# Designing a Minibinder Against a RidA Family Protein

## The target and its site

The target is a RidA family protein; this family is best known for clearing reactive enamine and imine intermediates of metabolism. The binder is a minibinder of 93 residues.

Target: MTHALINPDGLHDPVPFGYSHTAVVPAGTELVLIAGQYGSGPDGAVVSTDFTEQVKQAFFNVGVALAAHGLDLGHVVQLRTYVVNHDVSKLGPIAEAVREGWGANPPTQTLIGVASLAAPDVLFEVEALAARP

Starting design: NEIEELKEEIKEKKSEIIDLVDPEKKEIIEEIFEEHGDTGDDGNYNEFLRLMMRYSSAVKGDEEGREIVSELFLAFSDLAADMDEAKELEEEQ

The site combines a loop (Asn7 to Asp13), a short helical stretch (Val15 to Phe17) and a helical region running from Val88 to Arg99. Phe17, Val88, Leu91 and Ala95 offer greasy surface. Asp9, Asp13, Asp87 and Glu96 carry negative charge, and Arg99 carries positive charge. The binder meets this site mainly with its helices 3 and 4 and the loop between them.

Every structure and every binding effect below is computed, and however plausible, none has been measured. "The parent" means the best design so far, which at first is the starting design.

## Around Phe17 and Val88

What happens to the parent with Arg66→Asp / Ala80→Leu, a charge reversal and an enlargement, both in helix 4?

Result: This design is strongly disfavored by the calculation, and the parent stays. In the parent, Arg66 forms a salt bridge with the target's Asp13 and lies against its Val15 and Pro16, while Ala80 touches the target's Val88. With both mutations the binder is no longer placed reliably, so no new contacts can be read. A likely factor is that Asp66 would set negative charge near the negative Asp13.

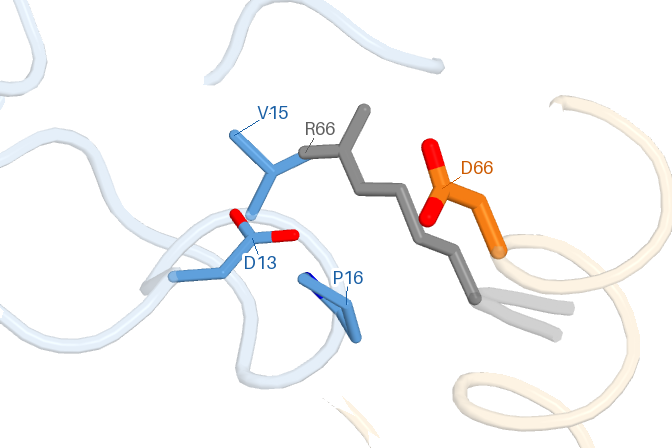
Arg66→Asp near the target's Asp13, Val15 and Pro16, with the old side chain in gray, the new one in orange and the target's residues in blue. The close-ups each come from a single predicted structure, whose polar contacts are dashed; the text goes by what most predictions agree on, which may be fewer bonds.

What does Tyr45→Asp / Ser77→Pro do, with the first mutation in helix 3 and the second in helix 4?

Result: It is expected to reduce affinity severely, so neither mutation is kept. Tyr45 rests on the target's Val88, and Ser77 hydrogen-bonds to the backbone of the target's Val88, Ser89 and Gly92. The modelled placement becomes unreliable. Proline tends to disrupt a helix, which may be part of the cause, though the pair cannot be separated.

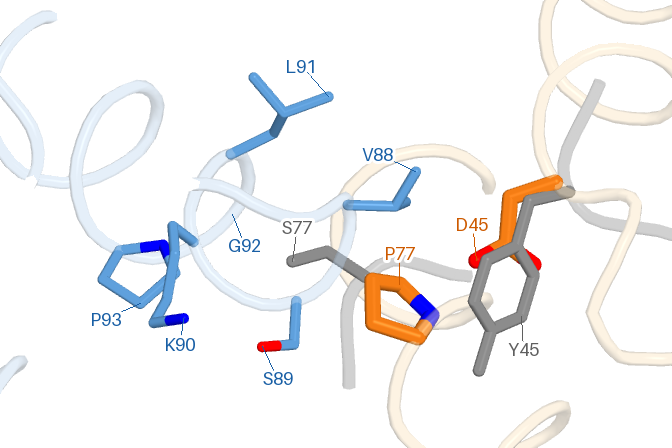
Tyr45→Asp and Ser77→Pro beside the target's Val88, Ser89, Lys90, Leu91, Gly92 and Pro93.

Can two small polar residues of helix 4 become greasy, as in Ser70→Val / Ser77→Leu?

Result: This is a poorer predicted binder, and the parent is unchanged. Val70 still touches the target's Pro16 and adds Arg99. Leu77 touches the target's Leu91 and Gly92 but gives up Ser77's hydrogen bonds to the backbone of Val88, Ser89 and Gly92. Nearby, the binder's Phe73 loses Leu91 and Ala95. Leucine cannot make the lost hydrogen bonds, which plausibly outweighs its added grease.

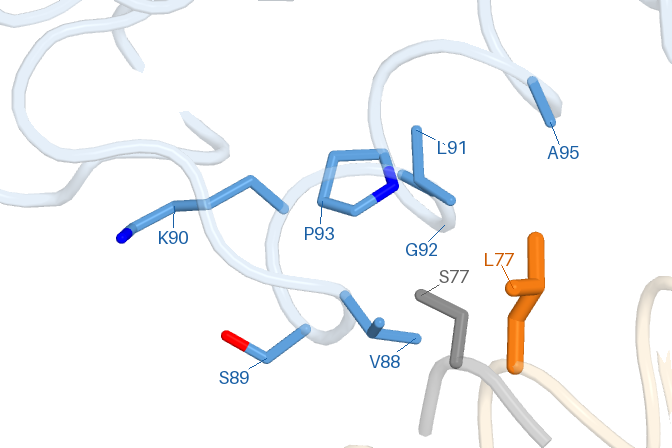
Ser77→Leu beside the target's Val88, Ser89, Lys90, Leu91, Gly92, Pro93 and Ala95.

How does the parent respond to Met53→Leu / Phe73→Ser, one mutation in helix 3 and one in helix 4?

Result: The pair is expected to hurt badly and is dropped. Met53 covers the target's His12 and Phe17, and Phe73 covers its Phe17, Leu91 and Ala95. The model gives no dependable position for the changed binder. Serine is far smaller and more polar than phenylalanine, so a loss of greasy contact is a reasonable inference.

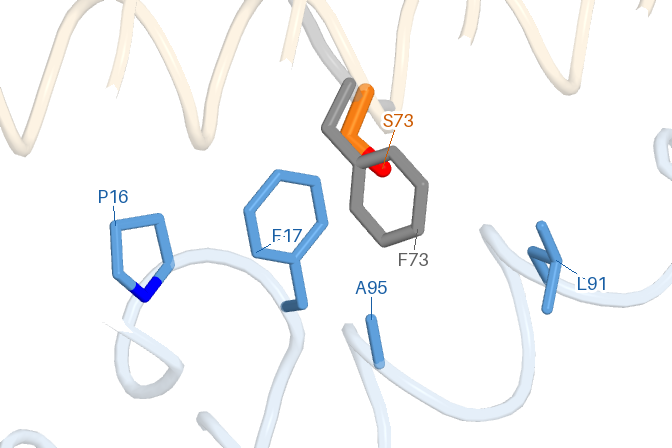
Phe73→Ser beside the target's Pro16, Phe17, Leu91 and Ala95.

Both residues that touch the target's Val88 change in Tyr45→Trp / Ala80→Pro. Does a larger aromatic ring pair well with a proline in helix 4?

Result: No; the calculation disfavors this design by a wide margin, and the parent remains. Tyr45 and Ala80 both lose their dependable contact with Val88 as the predicted placement breaks down. Proline within helix 4 is again a likely contributor, but the effect of Trp45 alone is unknown.

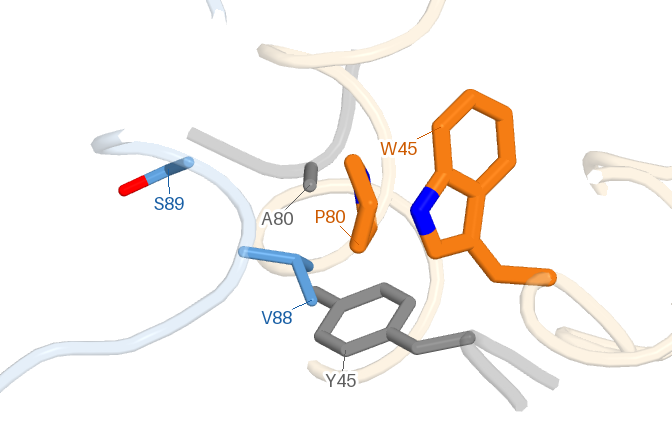
Tyr45→Trp and Ala80→Pro beside the target's Val88 and Ser89.

## From Glu96 to Phe17

What if helix 4 takes on a negative charge and a bulkier greasy residue, as in Leu74→Glu / Ala80→Ile?

Result: Affinity is expected to fall, and the parent is kept. Leu74 touches the target's Gly92 and Glu96. Glu74 gains a salt bridge with the target's Arg99 but sits near the like charge of Glu96 and loses Gly92. Ile80 moves from Val88 to Ser89. Replacing a greasy side chain with a charged one may cost more than the new salt bridge returns.

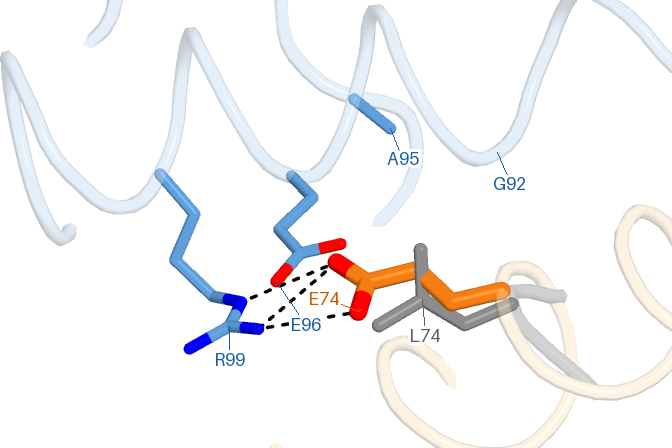
Leu74→Glu beside the target's Gly92, Ala95, Glu96 and Arg99.

Helix 3 changes twice in Leu49→Ile / Ser56→Arg: one swap of similar greasy residues, and one small residue made long and charged. What follows?

Result: This is a much poorer predicted binder, so the parent stands. Leu49 has only marginal contact with the target's Val88, whereas Ser56 lies against its Phe17. The new interface cannot be modelled with confidence. Arginine's bulk and charge may suit the space beside Phe17 poorly.

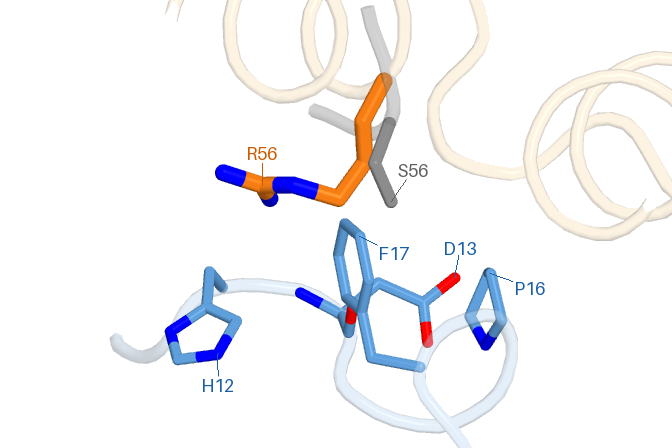
Ser56→Arg beside the target's His12, Asp13, Pro16 and Phe17.

## The end of helix 3 near Asp13

What does Ser57→Asn / Ala58→Asp do, adding a larger polar residue and a negative charge?

Result: The design is favored by the calculation, and both mutations enter the parent. Ser57 had no lasting contact with the target; Asn57 touches its His12 and hydrogen-bonds to the backbone of its Asp13. Position 58 has no lasting contact before or after. Asparagine's longer polar side chain offers a plausible reason, but the two mutations were not tested apart.

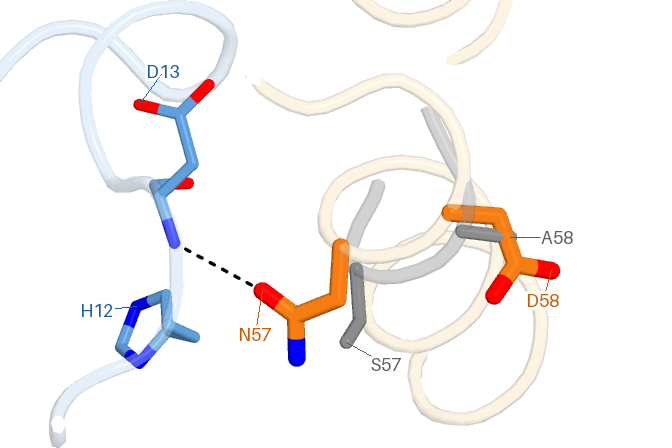
Ser57→Asn and Ala58→Asp near the target's His12 and Asp13.

## Helix 4 facing Val88, Arg99 and Glu96

Can bulk be moved from one helix to the other, with Leu49→Trp in helix 3 and Phe76→Ala in helix 4?

Result: The exchange is expected to hurt, and the parent is unchanged. Trp49 reaches the target's Phe17, but Ala76 keeps only a trace of Phe76's contact with Val88. The binder's Ser70 also loses a hydrogen bond to the target's Arg99, though its Glu71 gains a salt bridge there. The small alanine probably leaves Val88 less covered.

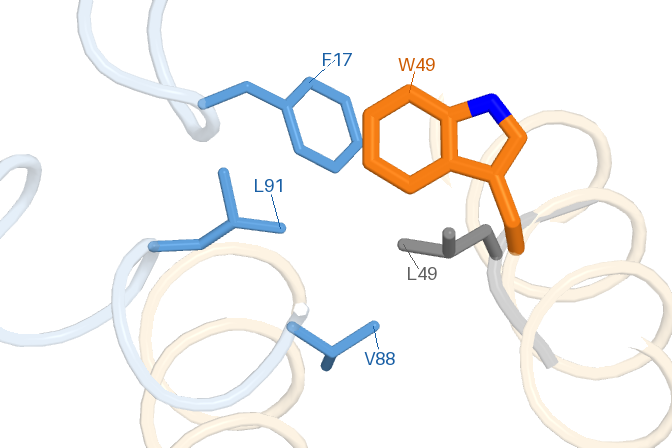
Leu49→Trp beside the target's Phe17, Val88 and Leu91.

What happens with Leu49→Ile / Ser70→Val, which alters shape in helix 3 and removes a hydroxyl in helix 4?

Result: This too is a poorer predicted binder, and neither mutation is carried forward. Ile49 keeps the same marginal contact with the target's Val88. Val70 still touches the target's Pro16 and now lies against Arg99, but it cannot replace Ser70's hydrogen bond to Arg99. That loss is a plausible cause.

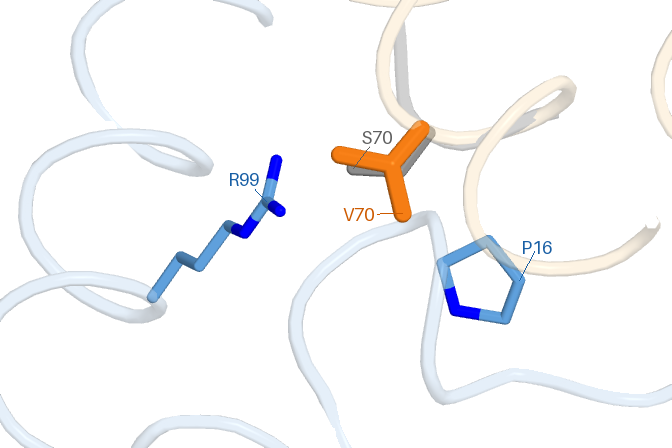
Ser70→Val beside the target's Pro16 and Arg99.

Would a positive charge suit position 74, as in Leu74→Lys / Ala80→Ile?

Result: The calculation disfavors it strongly, and the parent holds. Lys74 does form a salt bridge with the target's Glu96, but its contact with Gly92 is gone. Ile80 touches both Val88 and Ser89, while the binder's Val69 loses Phe17 and its Phe76 loses Val88. As with Glu74, a charge replaces a greasy side chain, and one salt bridge may not repay that.

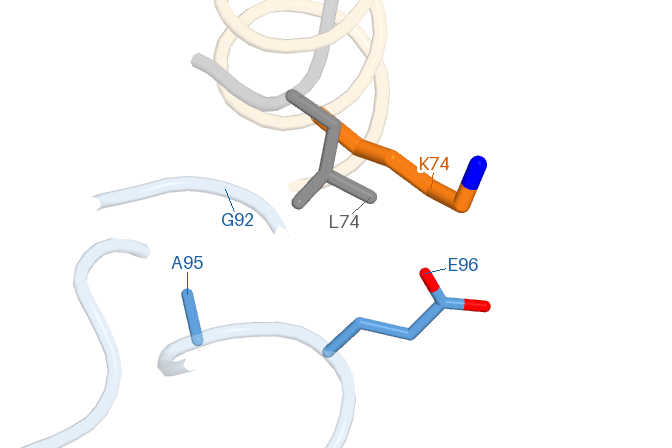
Leu74→Lys beside the target's Gly92, Ala95 and Glu96.

## The loop from Asn7 to Asp13

What does Lys60→Arg / Asp84→Asn do, keeping a positive charge in the binder's loop and removing a negative one from helix 4?

Result: The pair is expected to enhance affinity, and both mutations join the parent. Lys60 only lies against the target's Asp13; Arg60 keeps that contact, adds a salt bridge with Asp9 and hydrogen-bonds to the backbone of Asn7, Pro8 and Leu11. Asn84 replaces a like charge near the target's Asp87 with a hydrogen bond to it. Both changes fit this acidic surface, so the credit cannot be divided.

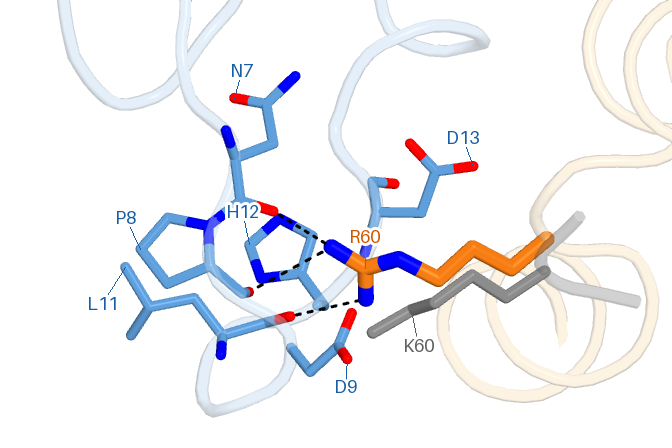
Lys60→Arg beside the target's Asn7, Pro8, Asp9, Leu11, His12 and Asp13.

Can an aromatic ring take over at position 60, in Arg60→Phe / Ser77→Asn?

Result: The design is a far poorer predicted binder, and the parent is kept. Arg60's salt bridge and Ser77's hydrogen bonds to the backbone of the target's Val88, Ser89 and Gly92 can no longer be relied on, because the modelled placement is lost. Phenylalanine has no charge to pair with Asp9, a likely part of the problem.

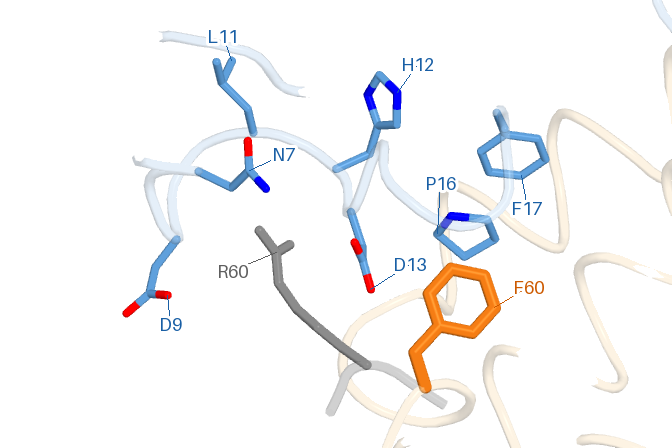
Arg60→Phe beside the target's Asn7, Asp9, Leu11, His12, Asp13, Pro16 and Phe17.

## Around Phe17, Leu91 and Glu96

What happens when helix 4 loses bulk at one position and gains a hydroxyl at another, in Val69→Ala / Phe73→Tyr?

Result: It is expected to reduce affinity, so the parent stays. Ala69 still touches the target's Pro16 but no longer its Phe17. Tyr73 keeps Phe73's contacts with Phe17, Leu91 and Ala95. The smaller side chain at 69 is the visible loss, though a cost from Tyr73 cannot be excluded.

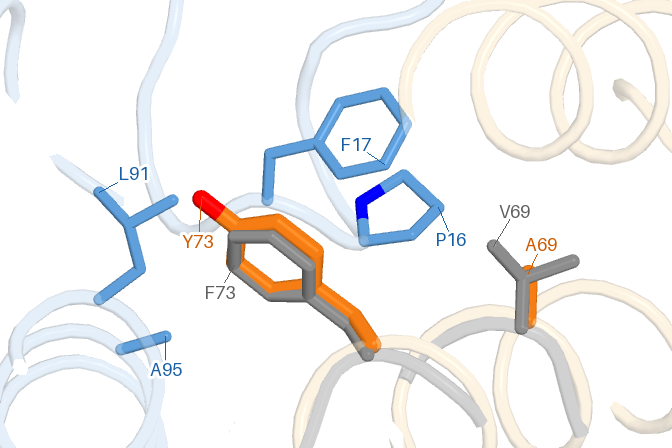
Val69→Ala and Phe73→Tyr beside the target's Pro16, Phe17, Leu91 and Ala95.

Does Tyr45→Arg / Phe73→Leu, which adds a positive charge in helix 3 and removes a ring from helix 4, serve better?

Result: The calculation disfavors this design, and the parent is unchanged. Arg45 gains a salt bridge with the target's Asp87 and still touches Val88. Leu73 keeps Phe17 and Leu91 but loses Ala95. Leucine's smaller greasy surface may matter more than the added charge pair.

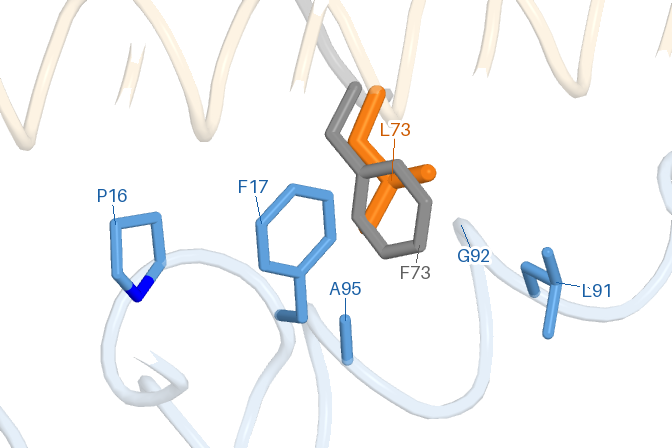
Phe73→Leu beside the target's Pro16, Phe17, Leu91, Gly92 and Ala95.

Two greasy residues become isoleucine in Met53→Ile / Leu74→Ile, one in helix 3 and one in helix 4. What changes?

Result: This is a better predicted binder, and both mutations are carried forward. Ile53 keeps the target's Phe17 and adds His12. Ile74 keeps Glu96 but loses Gly92, while the binder's unchanged Ser77 gains Leu91. These modest shifts do not fully explain the gain, and the two mutations are not separated.

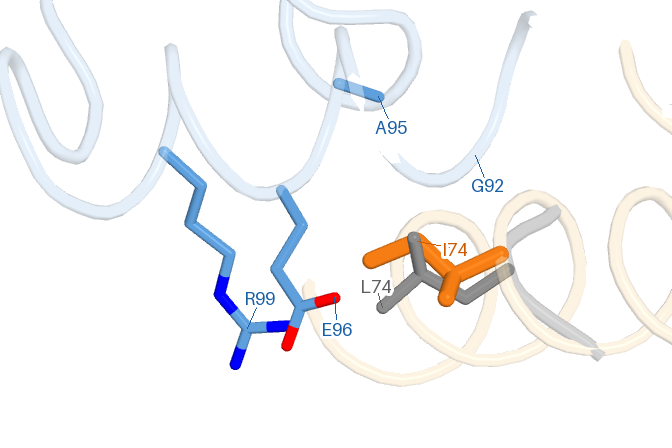
Leu74→Ile beside the target's Gly92, Ala95, Glu96 and Arg99.

## The best design

The best design is the starting one with Met53→Ile, Ser57→Asn, Ala58→Asp, Lys60→Arg, Leu74→Ile and Asp84→Asn. It is a far better predicted binder than the start, and its interface is modelled with confidence.

Final design: NEIEELKEEIKEKKSEIIDLVDPEKKEIIEEIFEEHGDTGDDGNYNEFLRLMIRYSNDVRGDEEGREIVSELFIAFSDLAADMNEAKELEEEQ

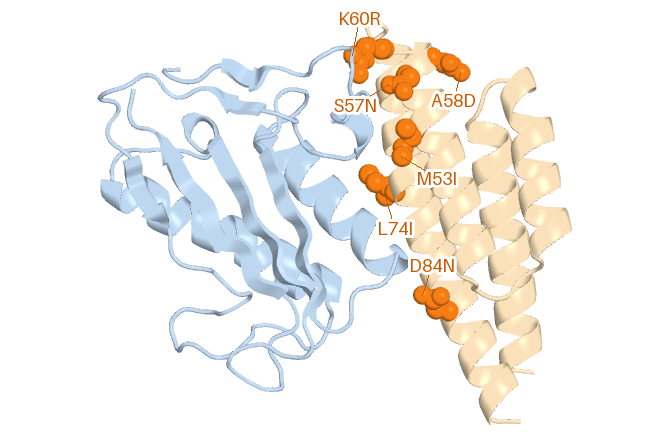
The whole final complex, with the target in pale blue, the binder in pale orange and the side chains that differ from the start as orange spheres.

## What this target wants from a binder

The predictions favor a greasy center. Phe73 covers the target's Phe17, Leu91 and Ala95, and no replacement tried there does well, though each came with a second mutation. Val69 and Phe76 support it on Pro16, Phe17 and Val88, and smaller residues at these positions appear in disfavored pairs. Isoleucine is favored at 53 and 74 as a pair; charge of either sign at 74 is best avoided.

Around the center, the acidic loop suits positive and polar side chains: Arg66 for Asp13, Arg60 for Asp9, and Asn57 for the backbone of Asp13. Asn84 suits Asp87 better than a like charge would, although its own share of the benefit is unknown.

Helix 4 also seems to want small residues where it runs close to the target. Ser77 hydrogen-bonds to the backbone of Val88, Ser89 and Gly92, and proline, leucine and asparagine all fare worse there, always alongside another mutation. Ser70 can hydrogen-bond to Arg99, which valine cannot. Ala80 is best left alone, since no pair with a larger residue or proline there is favored. Tyr45 and Ser56 also look worth keeping, with the same doubt about paired mutations.